# Antibody Fv design against an Actinomycetes site-specific integrase

Target, a site-specific integrase from Actinomycetes: MNDRSLVPVDASLDVSEAVFAQAARAPSTLRGYRSDWREFTTWCDLHGFSALPADDVAISRYISELAVAGAKVGTISRRLSSIKFAHKVRNQADPTQTARVLTVWEGVR

Starting Fv, with heavy (HC) and light (LC) chains each numbered sequentially: VH: EVQLQQSGAELVKPGSSVKISCKTSGDNFTAVDMNWVKQSHGKSLEWIGNIDPEDGEARYNQKFKGKATLTVDKSSSTAYIQLNSLTSEDSAVYYCARGRDTDDDDDGGPFAYWGQGTTLTVSS VL: DIVMTQSPASLSASVGDTVTITCRASEFIVGFITWYQQKQGGSPQLLVYADDKLADAVPSRFSGSGSGTQFSLKINRLQPEDFGTYYCQHIAIDGVAFGGGTKLEIK

Modelled complex:
């Protein structure tokens, strides 16, 4: 049995936690984003995706699954915003700005 | 009915400091952040920062770090902005503003409630 | 940081006209746009939130629309009380961005 869910080198998870901790002179809003980020990284680990940098395929599947499970538009927006923010503070390209992700986002709306 | 009542207009000299108050009534003061917004003469609105009234933790637009200090007094349901080392560029109307007390993610967090504004004039 | 660019900066219109005000974001918005109205001498007031929801007591002749980077506020059958300045807003995790405003004047 081939195990295709190779965990990306651990740096993305550790770095993401440190980034949000460093950014956190937090209003309660930032605490919500940290929780949202952890849920995304956990989902990525389970499905064999890198969370930082994130693949636009991974993000598209993630938000599609949330929508199918009945998540509200505002909830999905918050999840995308946490992904965007994690990449911004690490000077990575914003993976939520791809045609694939935005097409799914527009469909969820 | 939620109301935000700001302190009155200020006329001050360059180099001084000023503290503007925003007293809240009609909602749970600690449930929602207080935002502060600057409106320069005939210009757009600029977000200065916000403060969580529960723990007093503030976030600032980088442009206003060192210029503005946000605080709260929970016992009087009052938020404050202090502006330091005033110059003529600080002359503006200052607003406090806050969102609704809601857990509806689809709300989007709009500034539903605004103070009446406090005009600050810095003049030599 | 997301920059919101409003157009036009000012607009003259007659009572009864239909007008459209546009707000452009420097990147795709995966969130919500808010619109405020500010009348002469007053504070900004919430007009439209969550892209297209009307605030309390706002007449149905106001509507918000748009997606991606392009958002609009439309005012049908313009009334005398509609003259003033309109601002769009986007709230991000690390800041709040307002558009530059559109002054709507009576012709």
């Amino acid at each position: 049995m081939n195990d295709r869910s190779l965990v990306p080198v651990d740096a993305s998870l550790d770095v993401s936690e440190a980034v949000f901790a460093q950014a956190a002179r937090a209003p309660s809003t930032l605490r919500g984003y940290r929780s949202d980020w952890r849920e995304f990284t956990t989902w990525c680990d389970l499905h064999g995706f890198s969370a930082l940098p994130a693949d636009d395929v991974a993000i598209s599947r993630y938000i599609s699954e949330l929508a199918v499970a009945g998540a509200k538009v505002g909830t999905i927006s918050r999840r995308l915003s946490s992904i965007k923010f994690a990449h911004k503070v690490r000077n990575q390209a914003d993976p939520t700005q791809t045609a694939r992700v935005l097409t799914v986002w527009e469909g969820v709306r | 009915e939620v109301q935000l009542q700001q302190s009155g207009a200020e006329l001050v000299k360059p180099g001084s400091s000023v503290k503007i108050s925003c007293k809240t009534s009609g909602d749970n003061f600690t449930a929602v952040d207080m935002n502060w917004v600057k409106q320069s003469h005939g210009k757009s609105l600029e977000w200065i920062g916000n403060i969580d009234p529960e723990d007093g933790e503030a976030r600032y637009n980088q442009k206003f770090k060192g210029k503005a200090t946000l605080t709260v007094d929970k016992s009087s349901s009052t938020a404050y902005i202090q502006l330091n080392s005033l110059t003529s560029e600080d002359s503006a109307v200052y607003y406090c503003a806050r969102g609704r007390d809601t857990d509806d993610d689809d709300d989007g967090g709009p500034f539903a409630y605004w103070g009446q504004g406090t005009t600050l004039t810095v003049s030599s | 940081d997301i920059v919101m660019t409003q157009s036009p900066a000012s607009l003259s219109a007659s009572v009864g006209d239909t007008v459209t005000i546009t707000c452009r974001a420097s990147e795709f918005i995966v969130g919500f746009i808010t619109w405020y109205q500010q009348k002469q001498g007053g504070s900004p007031q919430l007009l439209v939130y969550a892209d297209d929801k009307l605030a309390d007591a706002v007449p149905s002749r106001f509507s918000g629309s748009g997606s991606g980077t392009q958002f609009s506020l439309k005012i049908n059958r313009l009334q005398p009380e509609d003259f003033g300045t309109y601002y769009c807003q986007h709230i991000a995790i690390d800041g709040v961005a307002f558009g530059g405003g559109t002054k709507l004047e009576i012709k």

All structures and binding effects described here were computed and would need confirming by experiment.

## 1. LC D94K

With LC D94K, predicted binding was greatly reduced. In the parent sequence, LC Asp94 of CDR-L3 lay against the target's Phe85 and formed a salt bridge with its Lys88. The variant could not be placed reliably on the target. Reversing the charge probably turned an attraction to Lys88 into repulsion.

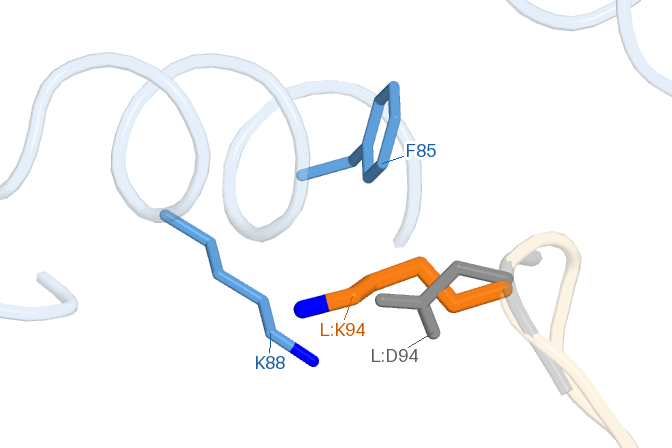
LC D94K overlaid on the parent pose near target Phe85 and Lys88, with the old side chain gray, the new one orange and target residues blue. Dashes in these pictures mark polar contacts in a single prediction; the text goes by what most predictions agree on, which may be fewer bonds.

## 2. HC E57D

HC E57D left predicted binding essentially unchanged and was not kept. HC Glu57, in CDR-H2, had rested against target Arg25, whereas the shorter aspartate touched target Leu30 and paired with Arg34. Either acid seemed acceptable beside this arginine-rich stretch, and the new salt bridge brought no net gain.

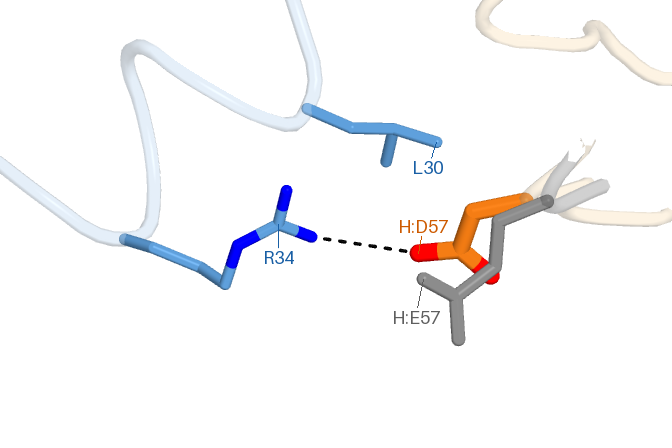
HC E57D with target Leu30 and Arg34, the old binder overlaid on the new pose.

## 3. HC D105T + LC G31E

The variant HC D105T + LC G31E scored above the starting design and became the parent sequence. In CDR-H3, HC Thr105 gave up the aspartate's salt bridge to target Arg78. It kept the packing against Gly74 and Thr75 and the hydrogen bond to Thr75, and added another to that residue's backbone.

In CDR-L1, LC Gly31 had only grazed the target. Glutamate there reached target Ser81, with packing and a hydrogen bond, and formed a salt bridge to Lys84, while LC Glu27 lost its own bridge to that lysine. Either mutation, or both, could have supplied the gain.

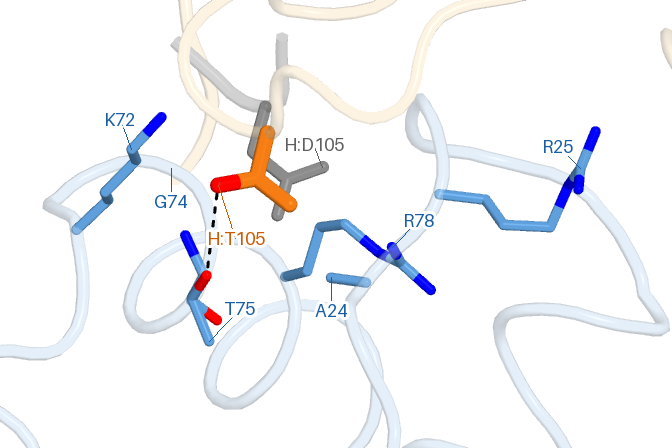
HC D105T among target Lys72, Gly74, Thr75 and Arg78.

## 4. LC V30H + LC I93V

LC V30H + LC I93V was less likely to bind, by the model. LC His30 kept the backbone hydrogen bond to target Ser77 and the contact with Leu80, but exchanged packing on Lys84 for packing and a hydrogen bond with Thr96. LC Val93, in CDR-L3, still met target Tyr33 and Phe85 and also touched Thr29.

The binder shifted, however. LC Glu27 replaced LC Glu31 as the partner of target Lys84, and CDR-H3 lost packing against target Gly74 and Lys72. Those losses may have outweighed the local gains.

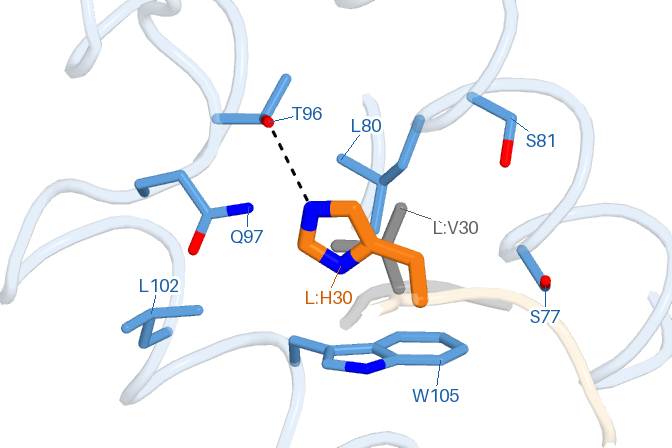
LC V30H near target Ser77, Leu80 and Thr96.

## 5. LC F32R + LC A92G

A much weaker binder was expected from LC F32R + LC A92G. The ring of LC Phe32 had covered target Val73, Gly74 and Ser77, of which arginine retained only Val73. LC position 92 made little contact as either alanine or glycine. The pose moved, and LC Asp1 lost its salt bridge to target Lys88. Arginine may have been a poor substitute for a flat, nonpolar ring, and glycine may have loosened CDR-L3.

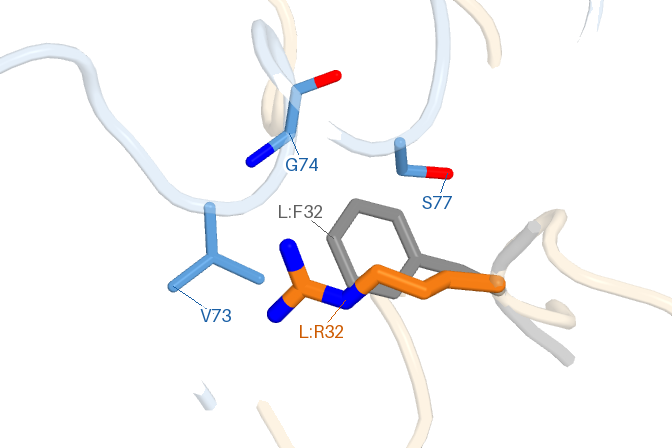
LC F32R beside target Val73, Gly74 and Ser77.

## 6. HC E57G + LC F32D

HC E57G + LC F32D scored far below the parent sequence, and no dependable pose emerged. Glycine removed the side chain of HC Glu57, which in the current parent touched target Leu30 and paired with Arg34. Aspartate put a small, charged group where LC Phe32 had covered target Val73, Gly74 and Ser77. This again suggested a need for the ring, though the two mutations could not be separated.

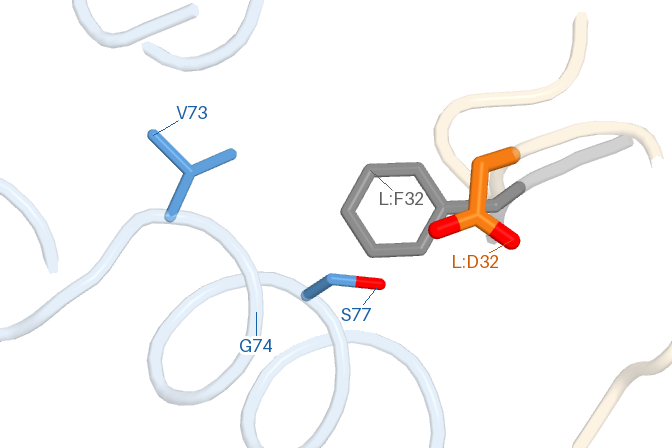
LC F32D overlaid on the parent pose, with target Val73, Gly74 and Ser77.

## 7. HC R59K + LC H90F

Predicted binding fell sharply with HC R59K + LC H90F. HC Arg59 of CDR-H2 had packed against target Leu30, while LC His90 of CDR-L3 only brushed target Lys84. The variant had no trustworthy placement, and these modest contacts did not explain so large a drop. Lysine preserved the charge but lacked arginine's flat guanidinium group, and phenylalanine may have disturbed the base of CDR-L3.

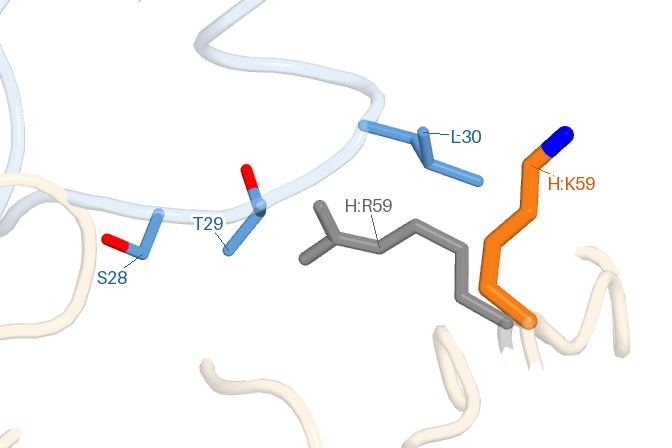
HC R59K overlaid on the parent pose near target Ser28, Thr29 and Leu30.

## 8. HC R100I + LC V30L

HC R100I + LC V30L scored about level with the parent sequence, which was retained. HC position 100, in CDR-H3, had no consistent target contact before or after. LC Leu30 preserved valine's contacts with target Ser77, Leu80 and Lys84 and extended to Thr96, and LC Glu27 regained its bridge to Lys84. Meanwhile HC Thr105 lost its hydrogen bonds to target Thr75 and its packing on Gly74, so gains and losses may have cancelled.

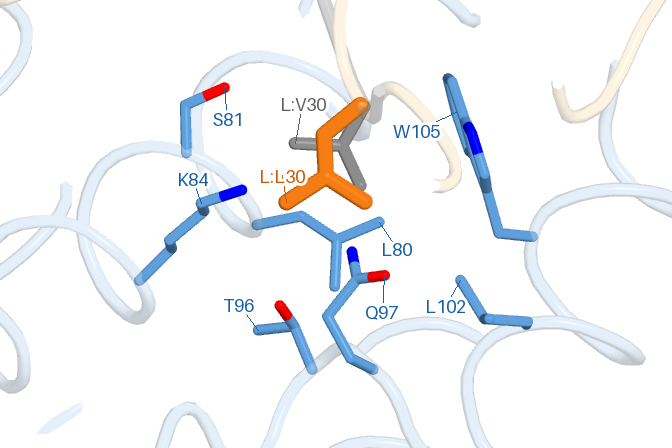
LC V30L near target Leu80, Lys84 and Thr96.

## 9. LC V30Y + LC I93S

By the model, LC V30Y + LC I93S was far less likely to bind. LC Tyr30 spread across target Ser77, Leu80, Thr96, Leu102 and Trp105 and hydrogen-bonded to Thr96, but lost the backbone bond to Ser77. LC Ser93 touched target Leu30 and Tyr33 and no longer reached Phe85.

The binder moved, and HC Thr105 lost its hydrogen bonds to target Thr75. As with LC His30, a polar ring bonding to Thr96 accompanied a displaced pose, but both variants had also shrunk LC Ile93, which could equally have been responsible.

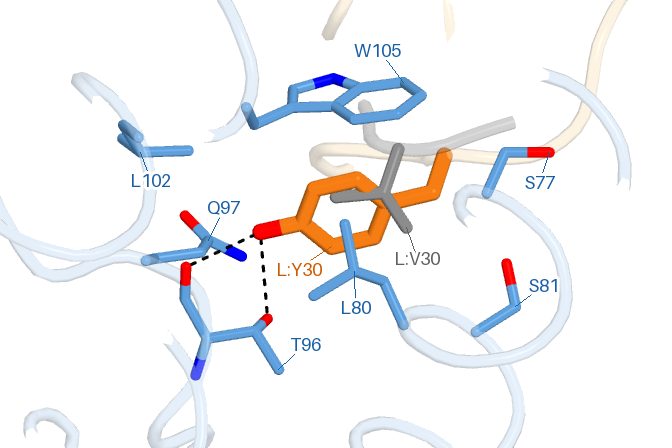
LC V30Y among target Ser77, Leu80, Thr96, Leu102 and Trp105.

## 10. HC E57W + LC H90E

For HC E57W + LC H90E, predicted binding was reduced. HC Trp57 left target Leu30 and Arg34 and lay against Asn2 and Arg4 near the target's N-terminus. LC Glu90 made no lasting contact, even though the histidine had been close to target Lys84. In CDR-H3, HC Asp104 lost its salt bridge to target Lys72 and HC Thr105 loosened its hold on Thr75. The new packing apparently did not make up for these losses.

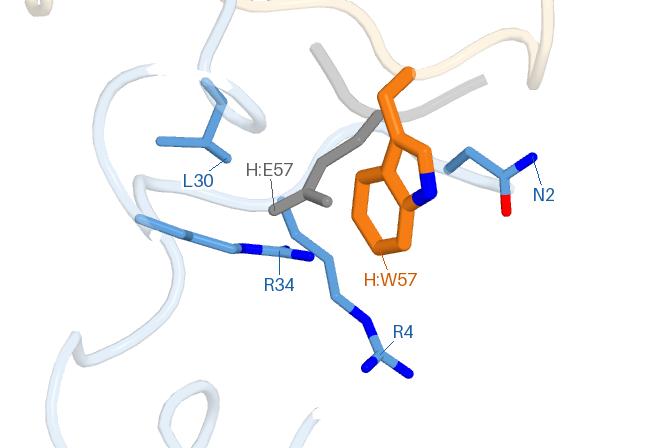
HC E57W with target Asn2, Arg4, Leu30 and Arg34.

## 11. LC A92S

The single mutation LC A92S was expected to give a much weaker binder. LC Ala92 had made only glancing contact with target Lys84, yet adding a hydroxyl left the complex without a reliable pose. Direct contacts did not account for this. Together with the earlier glycine variant, it suggested that alanine helped maintain the shape of CDR-L3.

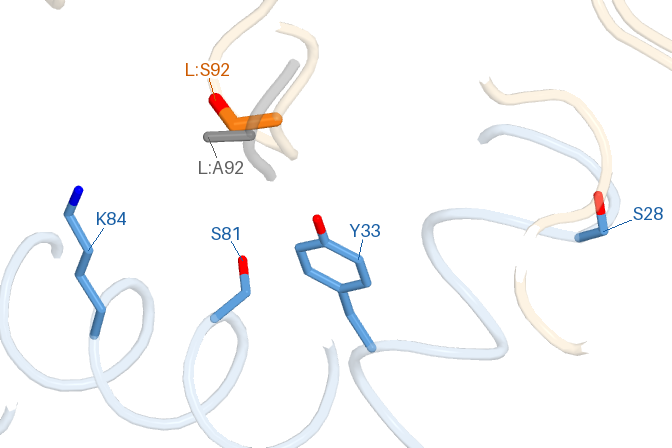
LC A92S near target Ser28, Tyr33, Ser81 and Lys84.

## 12. HC T102M + LC E31P

HC T102M + LC E31P came out far below the parent sequence in the model, with no well-defined complex. HC Thr102, in CDR-H3, had scarcely reached target Arg25, whereas LC Glu31 had bonded to target Ser81 and Lys84. Proline could make neither side-chain interaction and may have distorted CDR-L1, although an effect of the methionine could not be excluded.

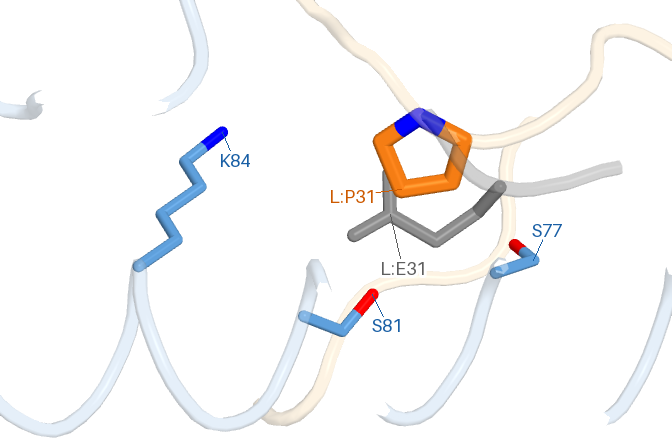
LC E31P with target Ser77, Ser81 and Lys84.

## 13. LC F28L + LC D94N

Predicted binding was strongly reduced by LC F28L + LC D94N. In CDR-L1, LC Leu28 kept phenylalanine's backbone bond to target Gln97 and packing on Leu102, and added packing on Gln97 and a backbone bond to Lys84. LC Asn94 lost the salt bridge to target Lys88 and only skimmed Phe85. The bridges from LC Asp1 to Lys88 and from HC Asp104 to target Lys72 also disappeared. Losing the negative charge seemed the likelier cause, in line with LC D94K.

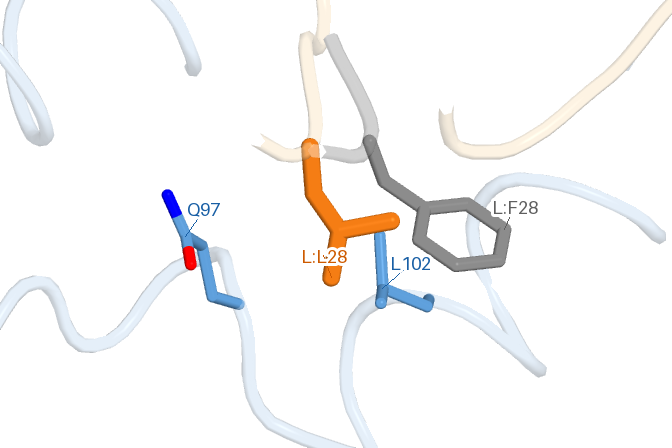
LC F28L beside target Gln97 and Leu102.

## 14. HC G109N

HC G109N improved predicted binding and was carried into the parent sequence. HC Gly109, in CDR-H3, had no regular contact with the target, and asparagine only lightly touched target Pro27. That contact hardly explained the gain. Replacing a flexible glycine may instead have steadied the loop.

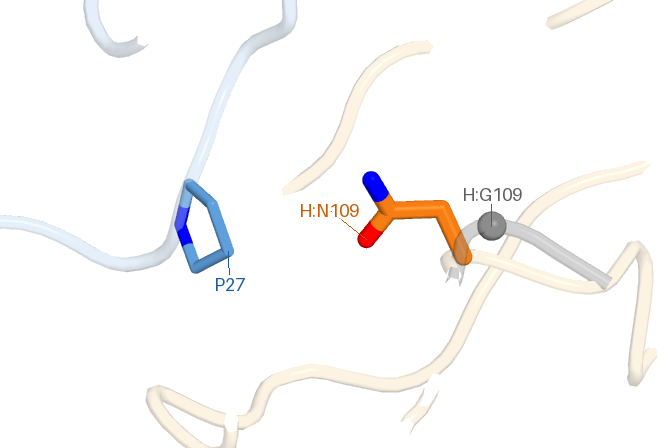
HC G109N near target Pro27.

## 15. HC F111W + LC V30F

HC F111W + LC V30F was expected to be a stronger binder than the parent sequence and was kept. HC position 111, in CDR-H3, stayed out of steady contact with the target. LC Phe30 retained valine's backbone bond to target Ser77 and its packing on Leu80 and Trp105, and also covered Lys84, Thr96 and Leu102.

The gain came even though LC Glu31 lost its bridge to target Lys84, LC Phe32 its contact with Val73, and LC Asp94 its packing on Lys88. A large nonpolar ring plausibly suited this mostly hydrophobic patch, but HC Trp111 could have contributed from within the antibody.

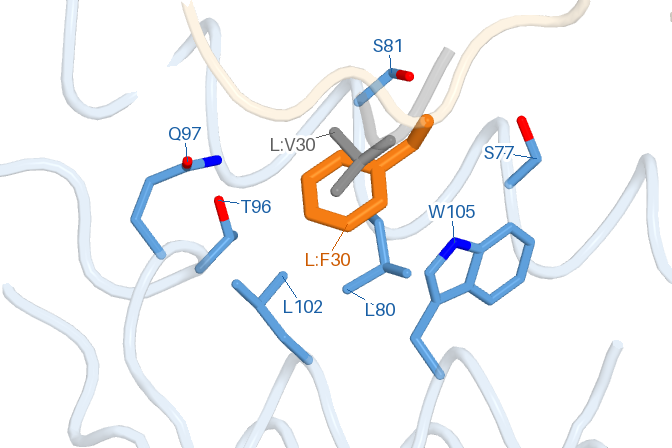
LC V30F among target Ser77, Leu80, Thr96, Leu102 and Trp105.

## Final design and target preferences

The best design carried HC D105T + G109N + F111W and LC V30F + G31E. It scored far above the starting Fv, with a confidently predicted interface.

Final sequence: VH: EVQLQQSGAELVKPGSSVKISCKTSGDNFTAVDMNWVKQSHGKSLEWIGNIDPEDGEARYNQKFKGKATLTVDKSSSTAYIQLNSLTSEDSAVYYCARGRDTDDTDDGNPWAYWGQGTTLTVSS VL: DIVMTQSPASLSASVGDTVTITCRASEFIFEFITWYQQKQGGSPQLLVYADDKLADAVPSRFSGSGSGTQFSLKINRLQPEDFGTYYCQHIAIDGVAFGGGTKLEIK

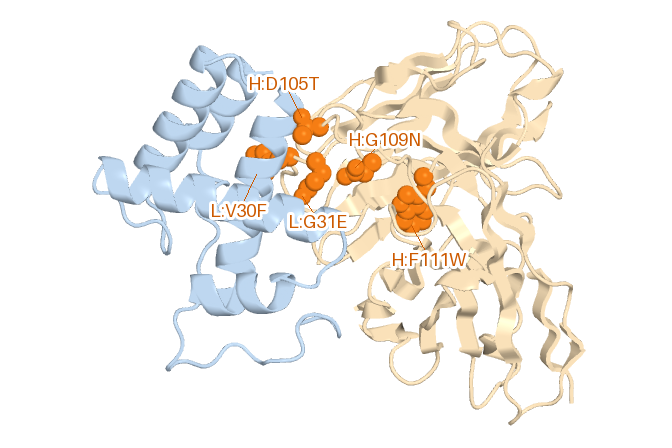
The final complex, with the target pale blue, the binder pale orange and side chains that differ from the start as orange spheres.

The predictions favored acidic side chains facing the target's basic residues. The best-supported case was LC Asp94 opposite target Lys88. The final design also paired LC Asp1 with Lys88, LC Glu27 with Lys84, LC Asp51 with Arg109, HC Asp52 with Arg31 and HC Asp104 with Lys72, though these binder positions were never varied.

Nonpolar contact came largely from the light chain. LC Phe28 and Phe30 covered target Leu102 and Trp105, LC Phe32 lay on Gly74, and LC Ile93 met Tyr33 and Phe85. Polar contacts from HC Thr105 to target Thr75 and from LC Glu31 to Ser81 were favored as a pair, and asparagine was preferred to glycine at HC 109.

The predictions argued most directly against a positive charge at LC 94 and serine at LC 92. Paired mutations also cautioned against a neutral residue at LC 94, charge at LC 32, proline at LC 31, polar rings at LC 30, smaller residues at LC 93, and replacing LC His90, HC Arg59 or the acid at HC 57. Extra contacts at one site did not improve predicted binding when CDR-H3 lost its hold on target Lys72 to Thr75.